Mutating a nanobody against arsenate reductase

The target was a glutaredoxin-dependent arsenate reductase from Alphaproteobacteria, and the binder was a 122-residue nanobody. All structures and binding outcomes described here came from computation, not measurement.

Target sequence: MKFTLLHNRNCSKSKACLQILENESIDFKIRDYIKDPLSLEEIKDLIQNLLGNKFDILRNKTRKDFENKDLVKFIFENQKNLQRPIFFDGRNYIICRPPDIVLQHI

Starting nanobody: QVQLVESGGGSVQPGGSLRLSCVVSGYTSNVVSTGWFRQVPGKGLEWVSGIRRDSGRTYYADSVKGRFTISQDNAKNTVYLQMNSLKPEDTAMYYCAATSRRSRDEPPIYYWGKGTQVTVSS

Predicted structure:
Amino acid sequence: MKFTLLHNRNCSKSKACLQILENESIDFKIRDYIKDPLSLEEIKDLIQNLLGNKFDILRNKTRKDFENKDLVKFIFENQKNLQRPIFFDGRNYIICRPPDIVLQHI
Amino acid sequence: QVQLVESGGGSVQPGGSLRLSCVVSGYTSNVVSTGWFRQVPGKGLEWVSGIRRDSGRTYYADSVKGRFTISQDNAKNTVYLQMNSLKPEDTAMYYCAATSRRSRDEPPIYYWGKGTQVTVSS
Repeated sequence: MKFTLLHNRNCSKSKACLQILENESIDFKIRDYIKDPLSLEEIKDLIQNLLGNKFDILRNKTRKDFENKDLVKFIFENQKNLQRPIFFDGRNYIICRPPDIVLQHI
Repeated sequence: QVQLVESGGGSVQPGGSLRLSCVVSGYTSNVVSTGWFRQVPGKGLEWVSGIRRDSGRTYYADSVKGRFTISQDNAKNTVYLQMNSLKPEDTAMYYCAATSRRSRDEPPIYYWGKGTQVTVSS
């Protein structure tokens, strides 16, 4: 299973995480999930296998609004509201804020 | 296959210092990174700091940067967390975790210690 960065190229922290992976010579894929949105099944996998606090999966403002809603459907319809960057290590997903967290997982 | 034992926790007044140790044993040749996480009861696990085994590169959560220093002694397979200028907010159970990567074709495996309590109170 290959490392994957769920990347938003308009986000400075996502770009910083990408640079860290390149500097460490890590073999990984880039998923530009804004241009190539995650499927319902991929979102279910993301939620199921997220390391850390599940409430961090959405940007802060959106998290507060969401507490009483279907998270999978909301993300599917609003993928720009995912917290980013997200690193997939082949089994688990990790939110890398700050971006340097990715160094713990490679 | 990798075991981690934390020590050095305890009680201290605000502004004080503690030094945590994490002894990593077992099959350590595949360990690529060791780090510290902490947990306040009723809250999620928070990443604190990590160090790359081969390069010695250190990285820190914003909340501890400038106050905490991670280091390693690879001859002793030990990772340290020097915690200075401690605040009540630093009160937590501190866990050491090691990331092991057997090959570039396999996902990493994470190993965890049982934790050591740090209490900062006046």

The site centred on the target's helical Asp100, Ile101, Leu103, Gln104 and His105, with nearby Glu24 and the loop residues Phe3, Asp89, Gly90, Arg91, Pro98 and Ile106. The nanobody's CDR1 lay against Gln104 and Ile106, CDR2 reached Glu24, Asp100 and Leu103, and CDR3 covered Phe3, Asp89 and His105. Numbering runs sequentially along each chain, without an antibody scheme. Every mutation was in the nanobody, and each variant was built from and compared with the running best, initially the starting sequence.

With Tyr59→Phe + Pro108→Asp in the sequence, predicted affinity was much lower. Tyr59 in CDR2 had hydrogen-bonded to the target's backbone at Leu103 and Gln104, while Pro108 in CDR3 had packed against the target's Phe3 and Asp89. The variant had no reliable pose. Losing the hydroxyl or placing a negative charge beside Asp89 could each have been responsible.

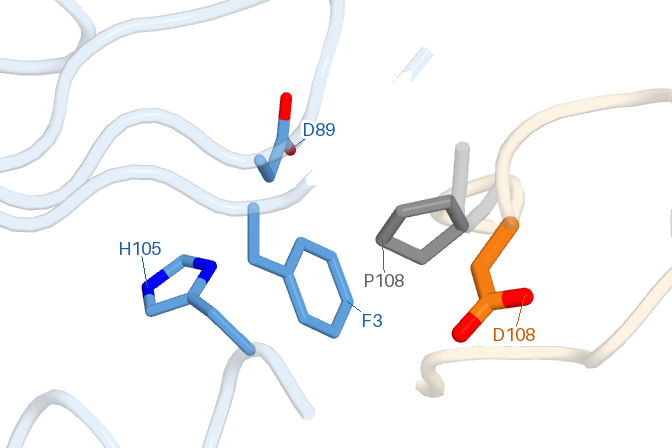
Pro108→Asp overlaid on the earlier pose near target Phe3, Asp89 and His105, with the old side chain gray, the new one orange and target residues blue. Here and below, any dashes link polar atoms that lie close in one sampled model; the description keeps to bonds found in a majority of the models.

Ser29→Phe + Pro108→Ala probably left the binder holding the target far less tightly, as modelled. Ser29 in CDR1 had made no lasting contact, so suspicion fell on replacing Pro108, whose ring both touched the target and restrained the loop. With no dependable placement, that remained an inference.

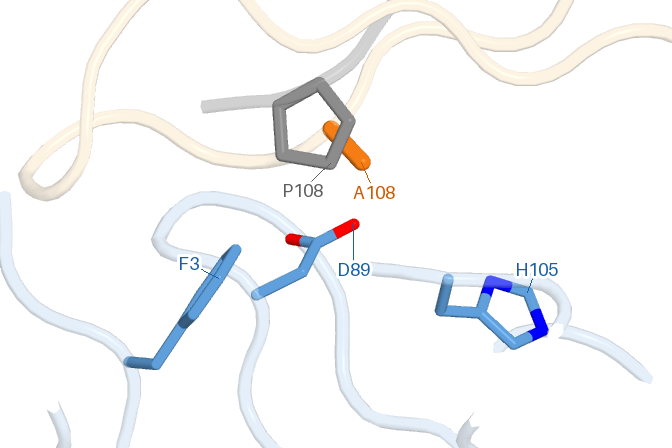
Pro108→Ala overlaid on the earlier pose, beside target Phe3, Asp89 and His105.

Thr34→Asn + Tyr59→Phe appeared to improve predicted binding, and became the running best. In CDR1, Thr34 had only grazed the target's Gln104, whereas Asn34 hydrogen-bonded to it through its own backbone. Framework Trp47 also gained a bond to Gln104. Phe59 kept the packing on Asp100, Leu103 and Gln104 without tyrosine's hydrogen bonds. Neither mutation could be credited alone, but the hydroxyl was evidently dispensable, which pointed to Asp108 as the earlier problem.

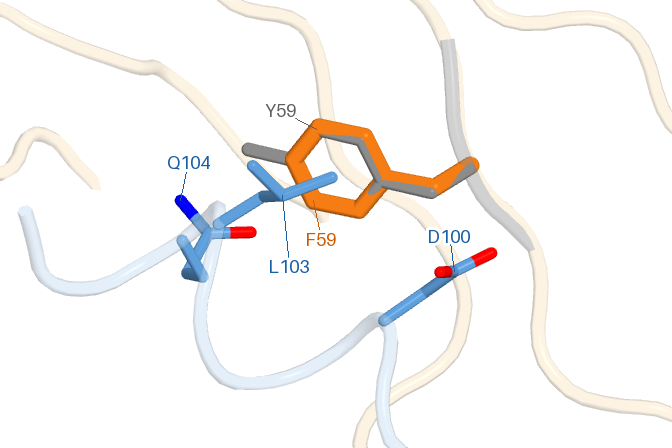
Tyr59→Phe beside target Asp100, Leu103 and Gln104.

Next came Val32→Tyr + Phe59→Tyr, and predicted affinity worsened sharply. Val32 in CDR1 had lightly touched the target's Ile106, and the variant could not be placed with confidence. Since Tyr59 had been accommodated in the starting design, the bulky new ring at 32 was the likelier cause.

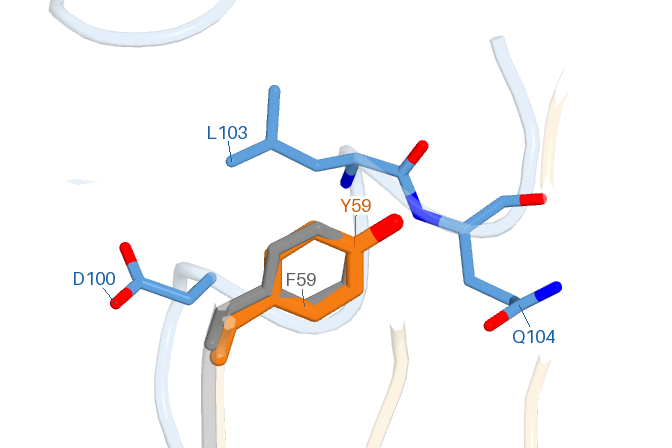
Phe59→Tyr beside target Asp100, Leu103 and Gln104.

Once Arg52→Leu + Arg101→Ser were introduced, computed affinity fell steeply. Arg52 in CDR2 had packed on the target's Leu103 and Ile106 and bonded to the Leu103 backbone, while Arg101 in CDR3 had rested on Phe3. No convincing pose emerged. Leucine cannot donate a side-chain hydrogen bond and serine has little reach, so either loss could have mattered.

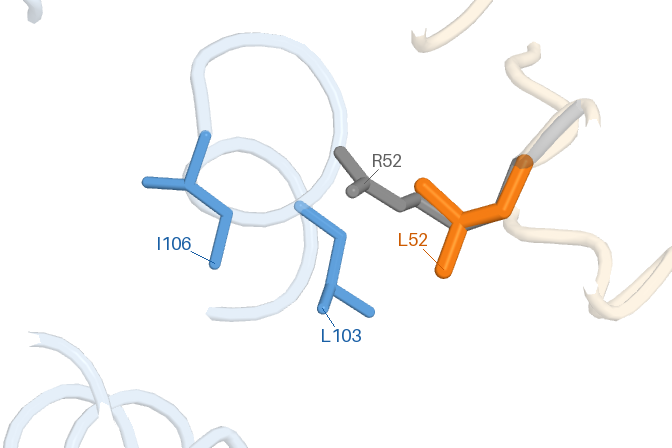
Arg52→Leu overlaid on the earlier pose, near target Leu103 and Ile106.

Pro108→Ile + Tyr110→His was expected to leave the binder attached much less tightly. Tyr110 in CDR3 had hydrogen-bonded to the target's Asp89 and His105 and packed on His105 and Leu51. The shorter histidine might not have spanned those partners, and isoleucine lacks proline's backbone constraint. The pose was too uncertain to tell.

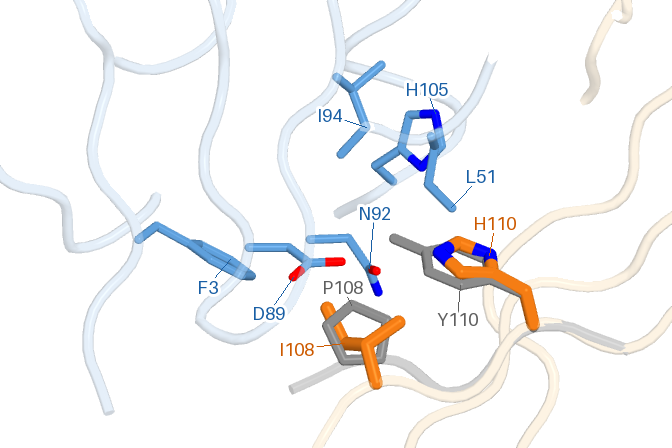
Pro108→Ile + Tyr110→His overlaid on the earlier pose, with target Phe3, Asp89 and His105 among the surrounding residues.

Pro108→Asn + Ile109→Glu appeared to impair modelled binding. Asn108 made new hydrogen bonds with the target's Asp89, Asn92 and His105, but gave up proline's contact with Phe3. The nanobody's Arg101 also left Phe3, and Tyr110 lost its bond to Asp89. Glu109, like the isoleucine, only brushed the target's Arg91. The added polar contacts apparently did not repay what was lost.

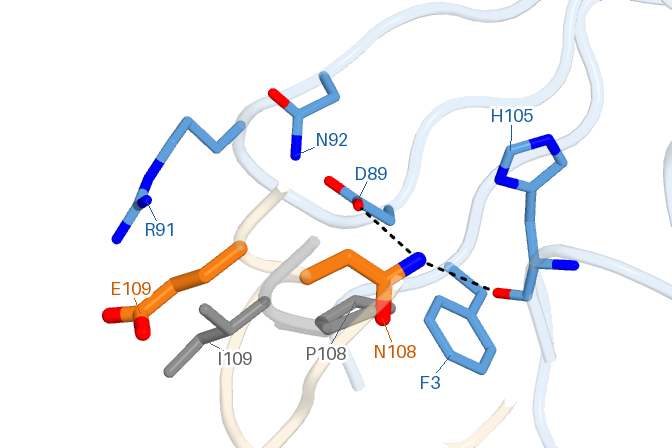
Pro108→Asn + Ile109→Glu near target Phe3, Asp89, Arg91, Asn92 and His105.

For Ser33→Leu + Gly35→Ala, predicted affinity dropped a long way. Both CDR1 positions faced the target's Gln104, with Ser33 bonding to its backbone and side chain and Gly35 just touching it. No trustworthy pose remained, plausibly because the pair removed a hydroxyl and added bulk in a confined space.

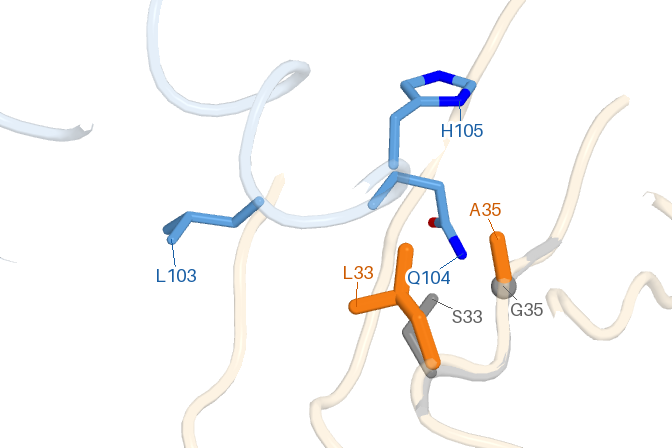
Ser33→Leu + Gly35→Ala overlaid on the earlier pose, by target Leu103, Gln104 and His105.

With Asp105→Tyr + Pro108→Arg in place, affinity was predicted to be far lower. The nanobody's Asp105 in CDR3 had only skimmed the target's Met1. Arginine might seem a good partner for the target's Asp89, but the variant found no settled position. This again suggested that Pro108 was hard to replace, although the tyrosine may have contributed.

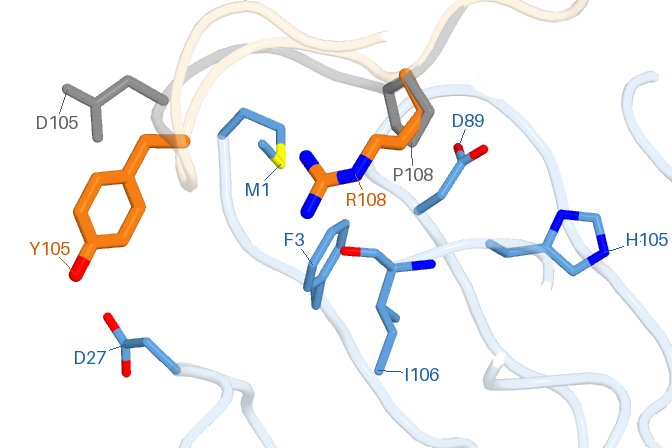
Asp105→Tyr + Pro108→Arg overlaid on the earlier pose, with target Met1, Phe3 and Asp89 among the residues drawn.

Asp105→Ser + Ile109→Tyr probably left the binder holding about as tightly, according to the prediction. Ser105 lost the faint contact with the target's Met1, while Tyr109 packed on Arg91 more fully than isoleucine had. These CDR3 positions seemed peripheral, unless their effects cancelled. The running best stayed unchanged.

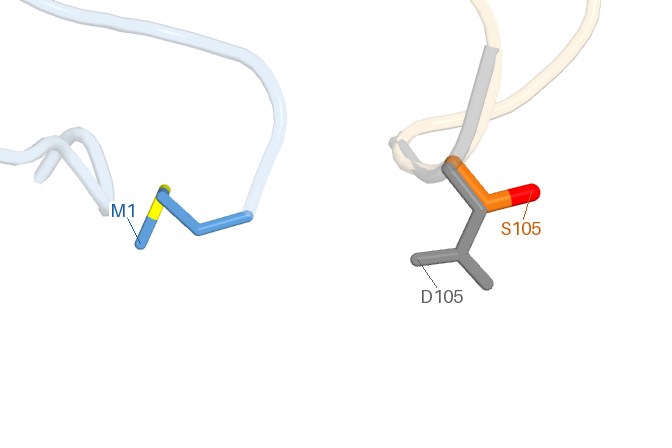
Asp105→Ser near target Met1.

Asn34→Leu + Phe59→Gly appeared to improve computed binding, and became the running best. Leu34 lost the backbone bond to the target's Gln104, and Gly59 kept only slight contact with Asp100 and Leu103. Arg52 lost its bond to the Leu103 backbone too. Elsewhere, however, the nanobody's Val32 now packed on Ile106, framework Phe37 on Gln104, and Trp47 on Asp100. Removing the ring may have let the helix settle closer to the framework, though the two mutations were not tested separately.

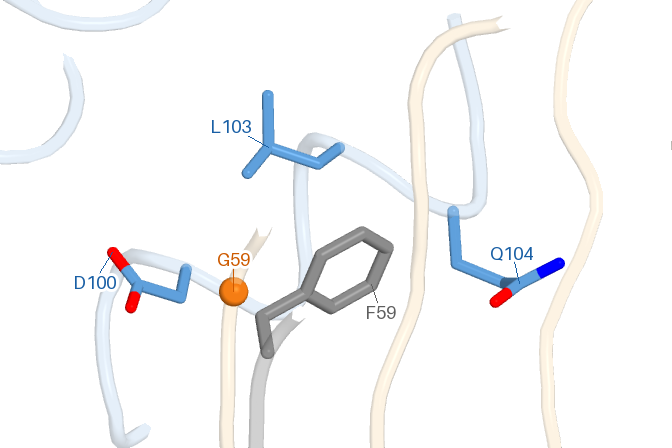
Phe59→Gly beside target Asp100, Leu103 and Gln104.

Ser33→Gln + Gly50→Ala followed, and predicted affinity worsened greatly. Ser33 had bonded to the backbone of the target's Gln104, and Gly50 in CDR2 had lain at the edge of that residue. Both replacements were larger, and no credible pose was obtained. Glutamine can still hydrogen-bond, so crowding was a plausible explanation.

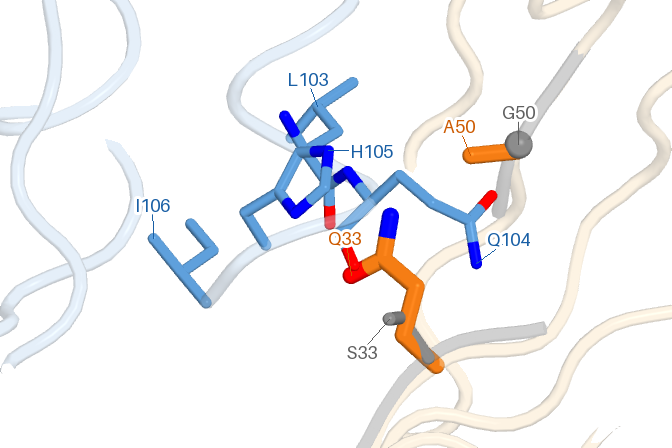
Ser33→Gln + Gly50→Ala overlaid on the earlier pose, near target Leu103, Gln104, His105 and Ile106.

Once Arg57→Tyr + Arg101→Lys were in the sequence, predicted affinity was lower. Tyr57 in CDR2 still packed on the target's Glu24 and Leu103, but could not keep arginine's salt bridge to Glu24. Lys101 preserved the Phe3 contact, making the lost charge at 57 the likelier cost. The nanobody's Ser33 also switched its backbone partner from Gln104 to Leu103, and Tyr60 lost a backbone bond to Asp100.

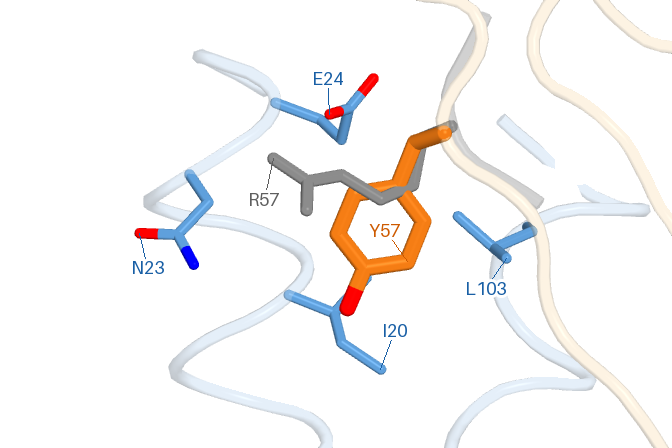
Arg57→Tyr near target Ile20, Asn23, Glu24 and Leu103.

Gly35→Lys + Gly59→Asp probably left the binder far more loosely attached in the model. Both new side chains made hydrogen bonds with the target's Gln104, but Asp59 sat close to the like-charged Asp100. The pose shifted, and the nanobody lost Val32's packing on Ile106 and Phe37's on Gln104. Repulsion and added bulk could both have displaced it.

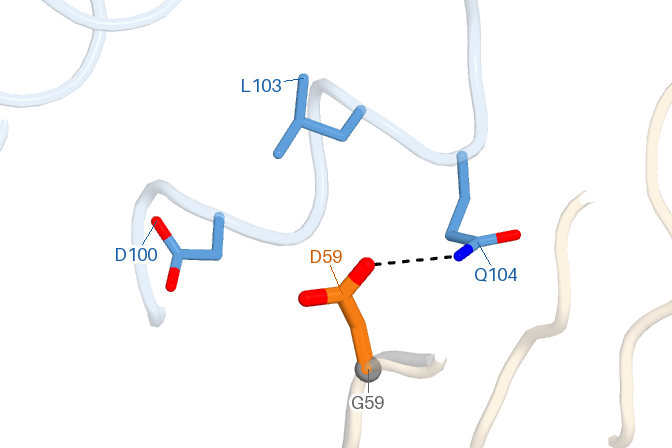
Gly59→Asp near target Asp100, Leu103 and Gln104, with the old binder overlaid on the new pose.

Gly35→Ala + Tyr110→Ser appeared to impair predicted binding severely. Serine kept a hydroxyl but lacked the ring that had packed on the target's His105 and carried that hydroxyl out to Asp89. Alanine added a methyl beside Gln104. The variant's placement was unreliable, and the blame could not be divided.

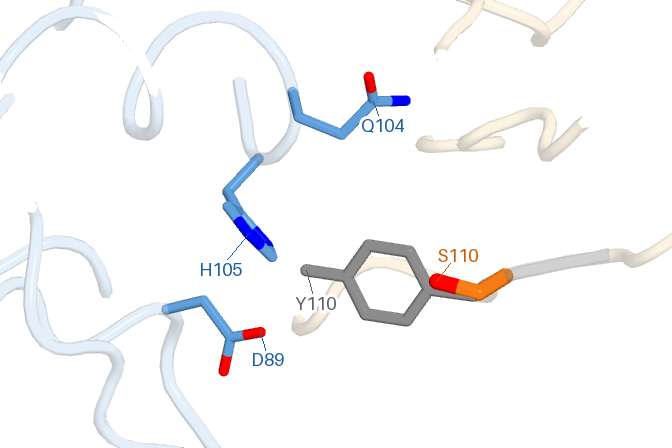
Tyr110→Ser overlaid on the earlier pose, by target Asp89, Gln104 and His105.

With Gly35→Ala + Ala97→Pro, computed affinity worsened markedly. Ala35 packed on the target's Gln104, while Pro97, at the base of CDR3, lost alanine's slight contact with it. The nanobody's Arg101 gained a bond to the Ile106 backbone, but Val32 lost its packing there, and Ser55 and Arg57 lost contacts with Glu24. The methyl may have pushed the helix away, or proline may have distorted the strand.

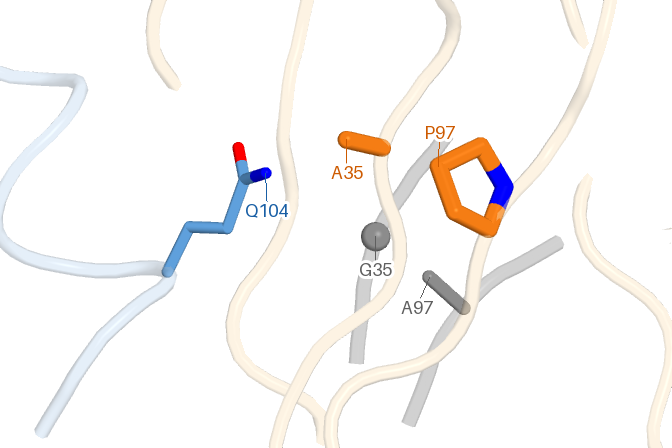
Gly35→Ala + Ala97→Pro around target Gln104.

The best design overall was the Asn34→Leu + Phe59→Gly variant, which differed from the start by Thr34→Leu + Tyr59→Gly. It had a confidently modelled interface and was predicted to bind better than the starting nanobody.

Final nanobody: QVQLVESGGGSVQPGGSLRLSCVVSGYTSNVVSLGWFRQVPGKGLEWVSGIRRDSGRTGYADSVKGRFTISQDNAKNTVYLQMNSLKPEDTAMYYCAATSRRSRDEPPIYYWGKGTQVTVSS

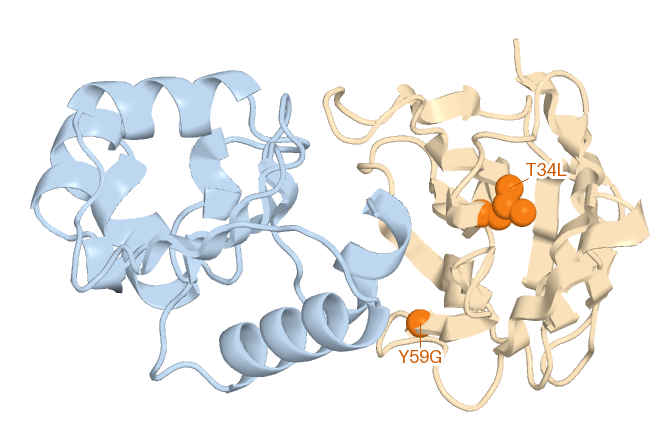
The whole final complex, with the target pale blue, the binder pale orange and side chains that differ from the start shown as orange spheres.

The predictions favored a nanobody that enclosed the target's Gln104, with Ser33 and Thr99 bonding to its backbone, aromatic Phe37 and Trp47 packing against it, and glycines at 35 and 50 leaving room. Glycine at 59, paired with Leu34, was preferred to an aromatic ring. Around this centre, they favored compact Val32 against Ile106, positively charged Arg52 and Arg57 facing Glu24 and lying along Leu103, Pro108 and a long side chain at 101 on Phe3, and Tyr110 bridging Asp89 and His105. Binder positions 105 and 109 looked more tolerant.

Since mutations came in pairs, these preferences remained inferences. The predictions argued against enlarging binder positions 32, 33, 35 or 50, replacing Pro108, shortening Tyr110, removing the arginines facing Glu24, or placing acids beside the target's Asp89 and Asp100. New hydrogen bonds did not compensate when the existing packing was disturbed.